Replacing side chains in a minibinder against a bacterial sorting domain

A leucine on a loop of the target was the most distinctive residue of this site, lying against both of the binder's contact helices. The target was a bacterial secretion system C-terminal sorting domain-containing protein, possibly just one domain of it. All structures and binding effects here came from computation, not measurement.

Target sequence: MWRNPTGINRFPERTFIDKIPSLTTGVLRIRFGLAKEGYVNIQVYDLTGRCVETIVNKRMGRGYYNITRSFYSHPDGVYFVKMRVGEISRMEKIIRLR

Starting binder, 65 residues: EKSFIEEIFDAFERVLKDAGLKELEERFVRLRKRFLSRNKDESDFFKIMAKFQSEFLAAIRKKKS

Structure prediction before any mutation:
Amino acid sequence: MWRNPTGINRFPERTFIDKIPSLTTGVLRIRFGLAKEGYVNIQVYDLTGRCVETIVNKRMGRGYYNITRSFYSHPDGVYFVKMRVGEISRMEKIIRLR
Amino acid sequence: EKSFIEEIFDAFERVLKDAGLKELEERFVRLRKRFLSRNKDESDFFKIMAKFQSEFLAAIRKKKS
Repeated sequence: MWRNPTGINRFPERTFIDKIPSLTTGVLRIRFGLAKEGYVNIQVYDLTGRCVETIVNKRMGRGYYNITRSFYSHPDGVYFVKMRVGEISRMEKIIRLR
Repeated sequence: EKSFIEEIFDAFERVLKDAGLKELEERFVRLRKRFLSRNKDESDFFKIMAKFQSEFLAAIRKKKS
């Protein structure tokens, strides 16, 4: 609901994670919402299962969030973004390619 | 509940499928099955994934050129 121009909702009605584009040249954008205070853990793993970056690891309040992270320092490859946002969790692939 | 290794296998298999790399996907599925049935030295997992990543990147770079 954070992109609903017809409503004035300051808080999402349900917790959600938006889809992440699968191909990137160097920028990772993660959008999510929390319908109530919850724990958020977002980490990036390489193909061997090593965590190469922790983006979020804390409790966060109700609201809409848009996190942007530079990925230019990482070599080309396939990476997985594992996300826990409150009670939902998801793993998305990203392909880092110059 | 799937283990993290199984999640990685599933996700990379999807990457290969989405890229249309059918021959590479078929080899990956066979090696994944063999690995899971024979239990699973962590260093063998790393070798498998590194090999297929290298082949995947080479294949998609050829498609871009």

That leucine was L47. Binder helix 1 lay mainly over the target's strands, around V78, F80 and K93, while helix 3 mainly met its loops. Each trial was compared with the reference, meaning the best design so far, initially the starting binder.

Trial 1 was I8→A/Q53→M. Binder I8 had rested on target F80, while Q53 touched target L47 and G77 and hydrogen-bonded to the V78 backbone. The variant was predicted to bind much less tightly than the reference. No reliable pose emerged. Alanine offers less nonpolar surface and methionine lacks glutamine's amide, so either could have been responsible.

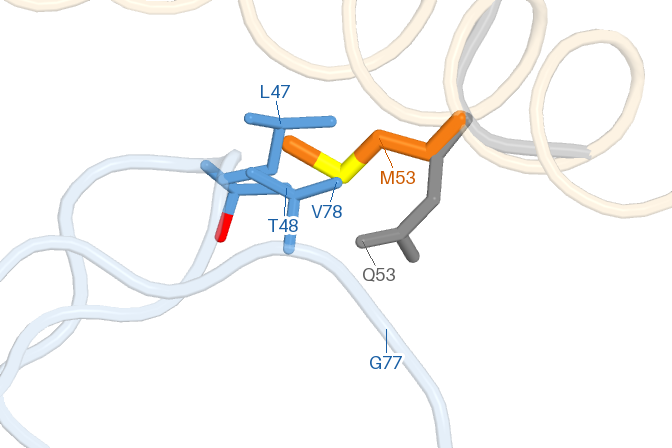
Q53→M laid onto the earlier design's pose near target L47, T48, G77 and V78, with the old side chain gray, the new one orange and target residues blue. Dashes in these pictures mark polar contacts in a single prediction; the discussion ignores those that don't recur across predictions.

Trial 2 changed only that hydrogen-bonding glutamine, with Q53→H. The prediction placed it far below the reference, without a dependable pose. Histidine can donate a hydrogen bond too, but its rigid ring may have been harder to accommodate in this design.

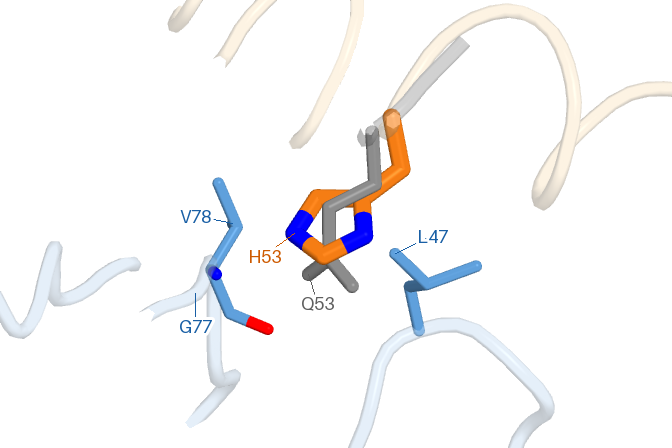
Q53→H beside target L47, G77 and V78.

Trial 3, D18→E, lengthened a helix 1 residue that formed a salt bridge with target K93. Versus the reference, the variant was predicted to be about as good a binder. The bridge survived, presumably because a flexible lysine can meet either acid.

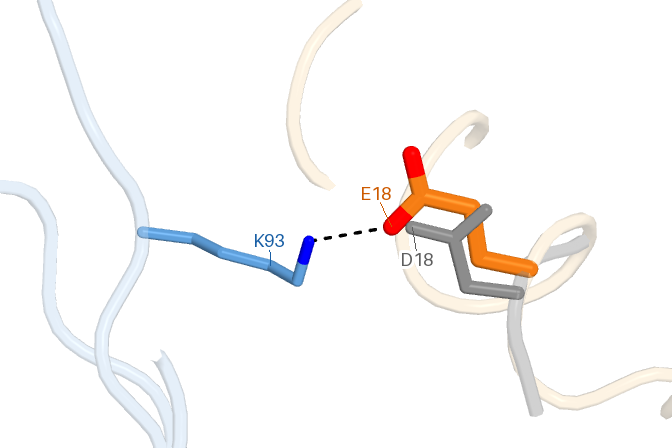
D18→E beside target K93.

Trial 4 put Q53→I against target L47, G77 and V78. This variant was expected to bind far more weakly than the reference, and its placement was uncertain. Isoleucine's side chain cannot hydrogen-bond to the target backbone, which likely mattered.

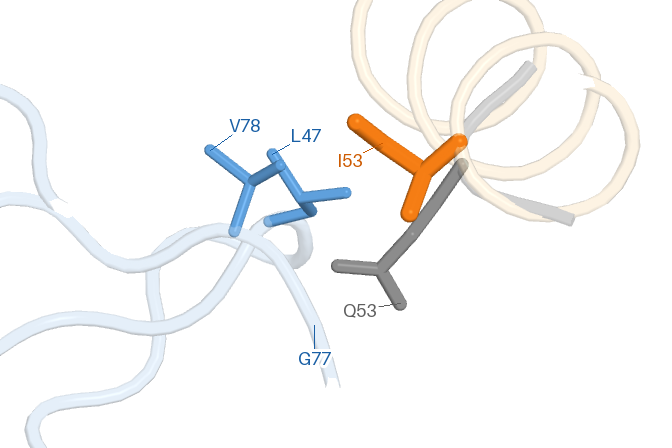
Q53→I among target L47, G77 and V78.

Trial 5 was V15→F/R61→H. Binder V15 had leaned on target K93, and R61 had paired with target D76. Modelling put the variant far below the reference and settled on no convincing pose. Crowding by phenylalanine and loss of arginine's charge were both plausible causes.

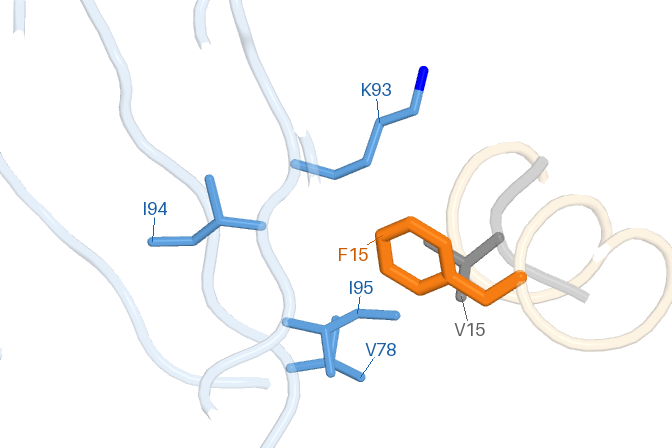
V15→F near target V78, K93, I94 and I95.

Trial 6 combined F46→R/Q53→H, at the binder's contacts with target T48 and the V78 backbone, respectively. The pair was predicted to bind about as well as the reference. R46 still touched T48, and H53 kept the backbone hydrogen bond while contacting L47, G77 and V78. Since Q53→H alone had fared so poorly, arginine apparently compensated, though the contacts did not show how.

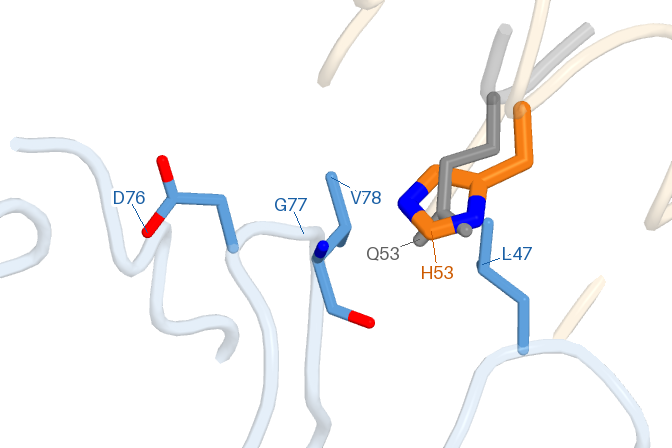
Q53→H with target L47, D76, G77 and V78.

Trial 7, I8→F, enlarged a binder side chain resting on target F80. Its computed binding was about as tight as the reference's. F8 reached target Y45 and G49 as well as F80, and binder E7 picked up target M91, but binder F4 lost Y45. The ring seemed to redistribute packing more than add to it.

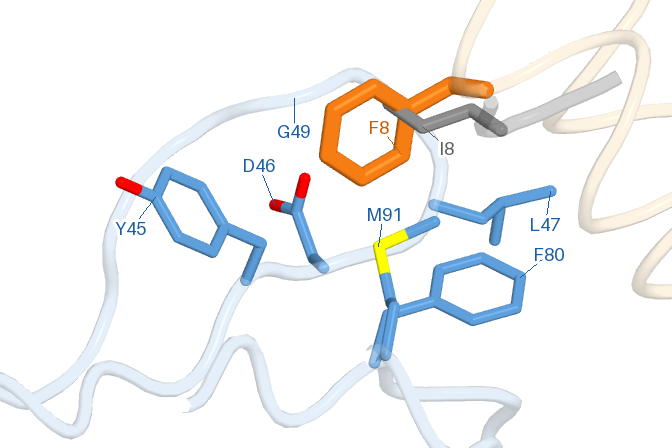
I8→F near target Y45, L47, G49, F80 and M91.

Trial 8 was D18→Y/M49→A, replacing the binder's salt bridge partner for target K93 and one of its contacts with target L47. The prediction fell far below the reference, with no trustworthy pose. A charge pair and nonpolar cover were removed together, so their costs could not be separated.

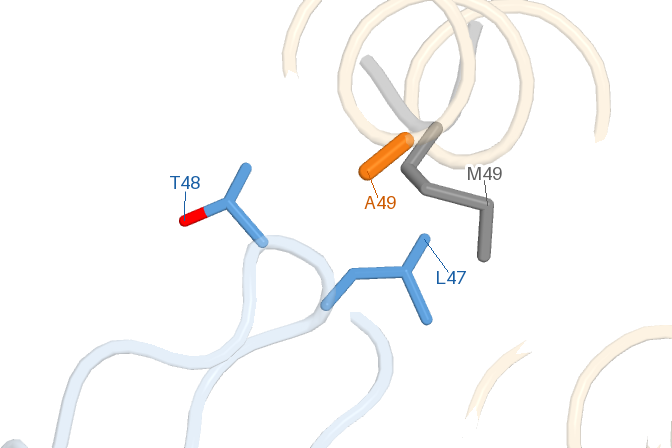
M49→A laid onto the earlier design's pose, beside target L47 and T48.

Trial 9 was I8→L/F12→H. Binder I8 had touched target F80, and F12 had sat on target L47 and V78. Versus the reference, this was a much weaker binder in the model, and it could not be placed reliably. Polar histidine probably suited that greasy patch badly, although the leucine may have contributed.

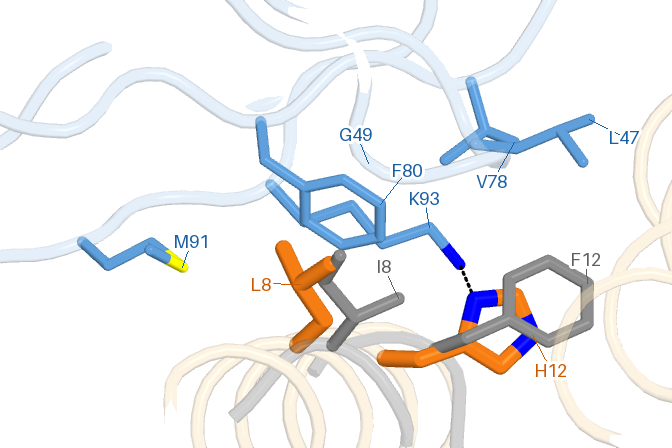
I8→L/F12→H near target L47, V78, F80 and M91.

Trial 10, F12→L/F56→L, replaced two binder rings, the first on target L47 and V78, the second on V78 and I95. The variant was expected to bind less tightly than the reference. Its pose was uncertain. Leucine kept the nonpolar character, but perhaps filled too little space at one or both positions.

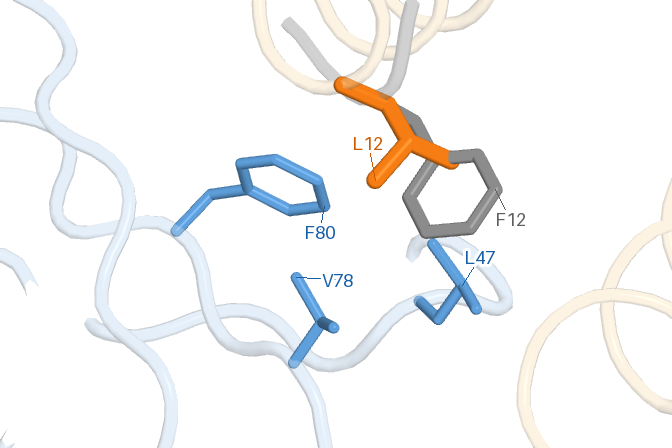
F12→L near target L47, V78 and F80.

Trial 11 tested F12→V alone, over target L47 and V78. Modelling placed it far below the reference, again with no secure pose. Valine is much shorter than phenylalanine and a poorer helix former, so it probably left the patch underpacked.

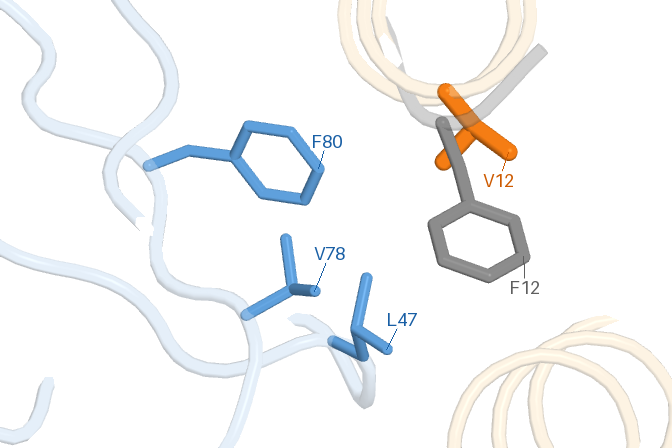
F12→V near target L47, V78 and F80.

Trial 12 was I8→T/L57→E. Binder I8 had met target F80, and L57 had lain against target D76 and G77. The variant was predicted to be a far weaker binder than the reference, and no clear pose was found. Threonine added polarity beside an aromatic ring and glutamate put an acid near an acid; either might have hurt.

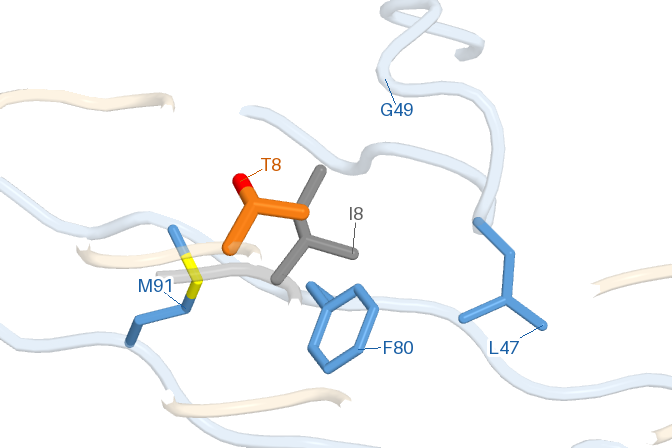
I8→T near target L47, G49, F80 and M91.

Trial 13, A11→G, removed a helix 1 methyl group that pressed on target F80. The variant was predicted to bind much more tightly, and it became the reference. G11 only grazed target F80 and K93. Binder V15 gained target V78 and I95, while binder E7 traded its salt bridge with target K82 for contact with M91. Glycine usually destabilizes a helix, but here it may have let the helix settle closer to the strands.

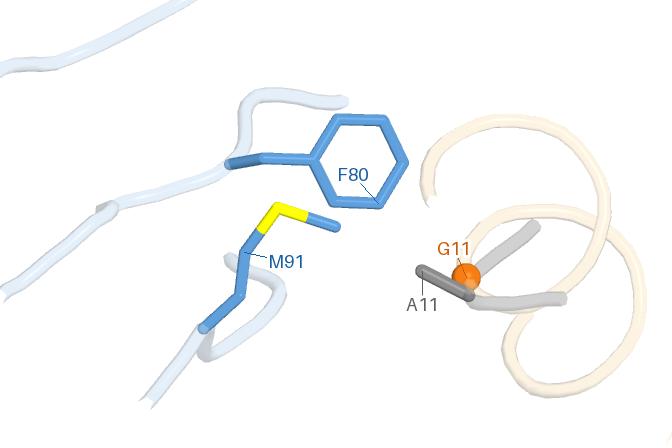
A11→G beside target F80 and M91.

Trial 14 added V15→L to the G11 reference, where the valine touched target V78, K93 and I95. The prediction put it roughly level with the reference, so valine stayed. L15 kept V78 and K93 but not I95. Binder R61 gained target L97, while binder F4, E7 and D18 lost their links to target G49, M91 and K93, respectively. The longer side chain seemed to shift the fit without improving it.

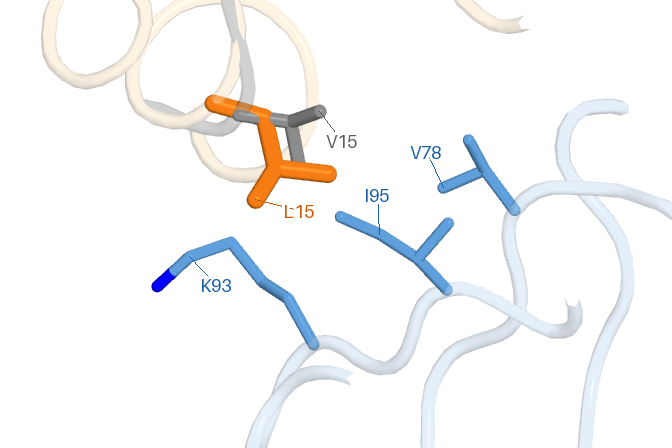
V15→L near target V78, K93 and I95.

Trial 15, F12→Y, added a hydroxyl to the binder ring on target L47 and V78. Versus the reference, it was computed to be the weaker binder. Y12 kept both contacts, binder I8 and M49 gained target M91 and T48, respectively, and binder F4 lost target G49. The contacts did not explain the drop, but a hydroxyl may be costly in such nonpolar surroundings.

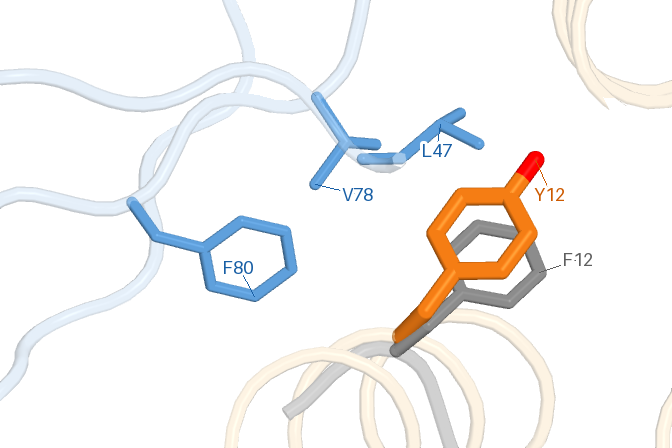
F12→Y near target L47, V78 and F80.

Trial 16 was A19→Y/F46→R. Binder A19 had made no consistent target contact, and F46 had rested on target T48. The variant was expected to bind more tightly and became the reference, carrying both replacements forward with G11. Y19 reached target I95, R46 kept T48 despite lying near the like-charged target R50, and binder E7 lost target M91. The tyrosine plausibly extended the nonpolar interface, but arginine had seemed helpful in trial 6, so neither could take sole credit.

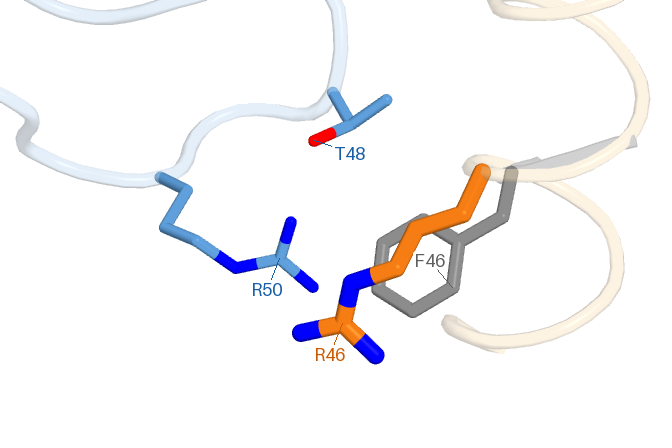
F46→R beside target T48 and R50.

Trial 17, S43→E, changed a helix 3 residue with no lasting target contact. Modelling placed it about level with the reference, and it was not kept. The glutamate found no steady partner either, which probably explained the lack of effect.

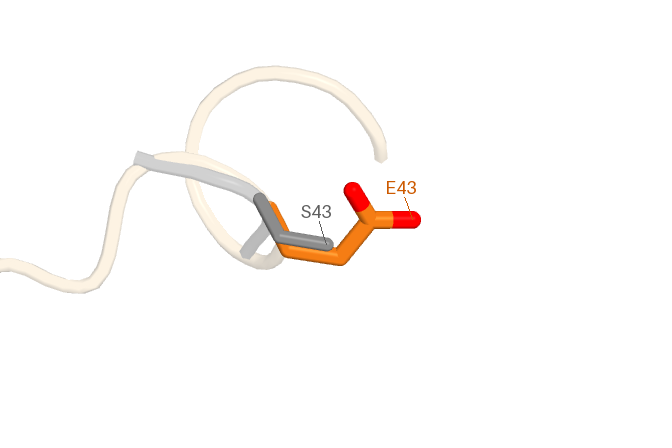
S43→E, with no target residue close enough to be drawn.

Trial 18 was F45→K/I60→W. Binder F45 had touched target T48, and I60 had touched target L97. The variant was predicted to be a much weaker binder than the reference. K45 lost steady contact, while W60 stayed on L97. The lost ring was the visible suspect, but tryptophan's bulk could also have cost something.

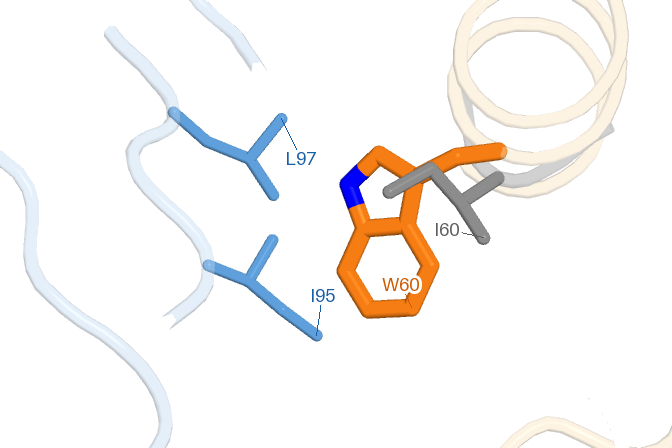
I60→W near target I95 and L97.

The best design overall was therefore that of trial 16, A11→G/A19→Y/F46→R relative to the start. It was predicted to bind far better than the starting binder, with a confidently modelled interface.

Final binder: EKSFIEEIFDGFERVLKDYGLKELEERFVRLRKRFLSRNKDESDFRKIMAKFQSEFLAAIRKKKS

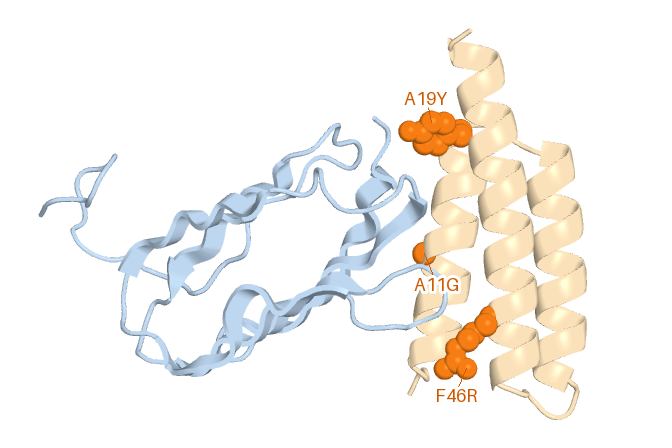
The final complex, with the target pale blue, the binder pale orange and side chains that differ from the start as orange spheres.

For this target, the predictions favored nonpolar cover over L47, V78, F80 and I95, supplied by binder I8, F12, V15, M49 and F56. Position 12 did best with phenylalanine, as every smaller or more polar variant ranked lower. Position 8 accepted phenylalanine, and position 15 leucine. The largest predicted gain came from glycine at binder position 11, opposite target F80. Binder Y19 on target I95 and R46 on target T48 were favored as a pair.

The predictions also favored a hydrogen-bond donor at binder position 53 for the target's V78 backbone: glutamine, or histidine when accompanied by R46. Either acid served at binder position 18, facing target K93. Binder F45, L57, I60 and R61 met the target's loops and were changed only in losing pairs, so keeping them was the cautious choice. The things to avoid were shrinking F12 or making it polar, putting a nonpolar side chain at 53, and assuming that more bulk meant a better fit.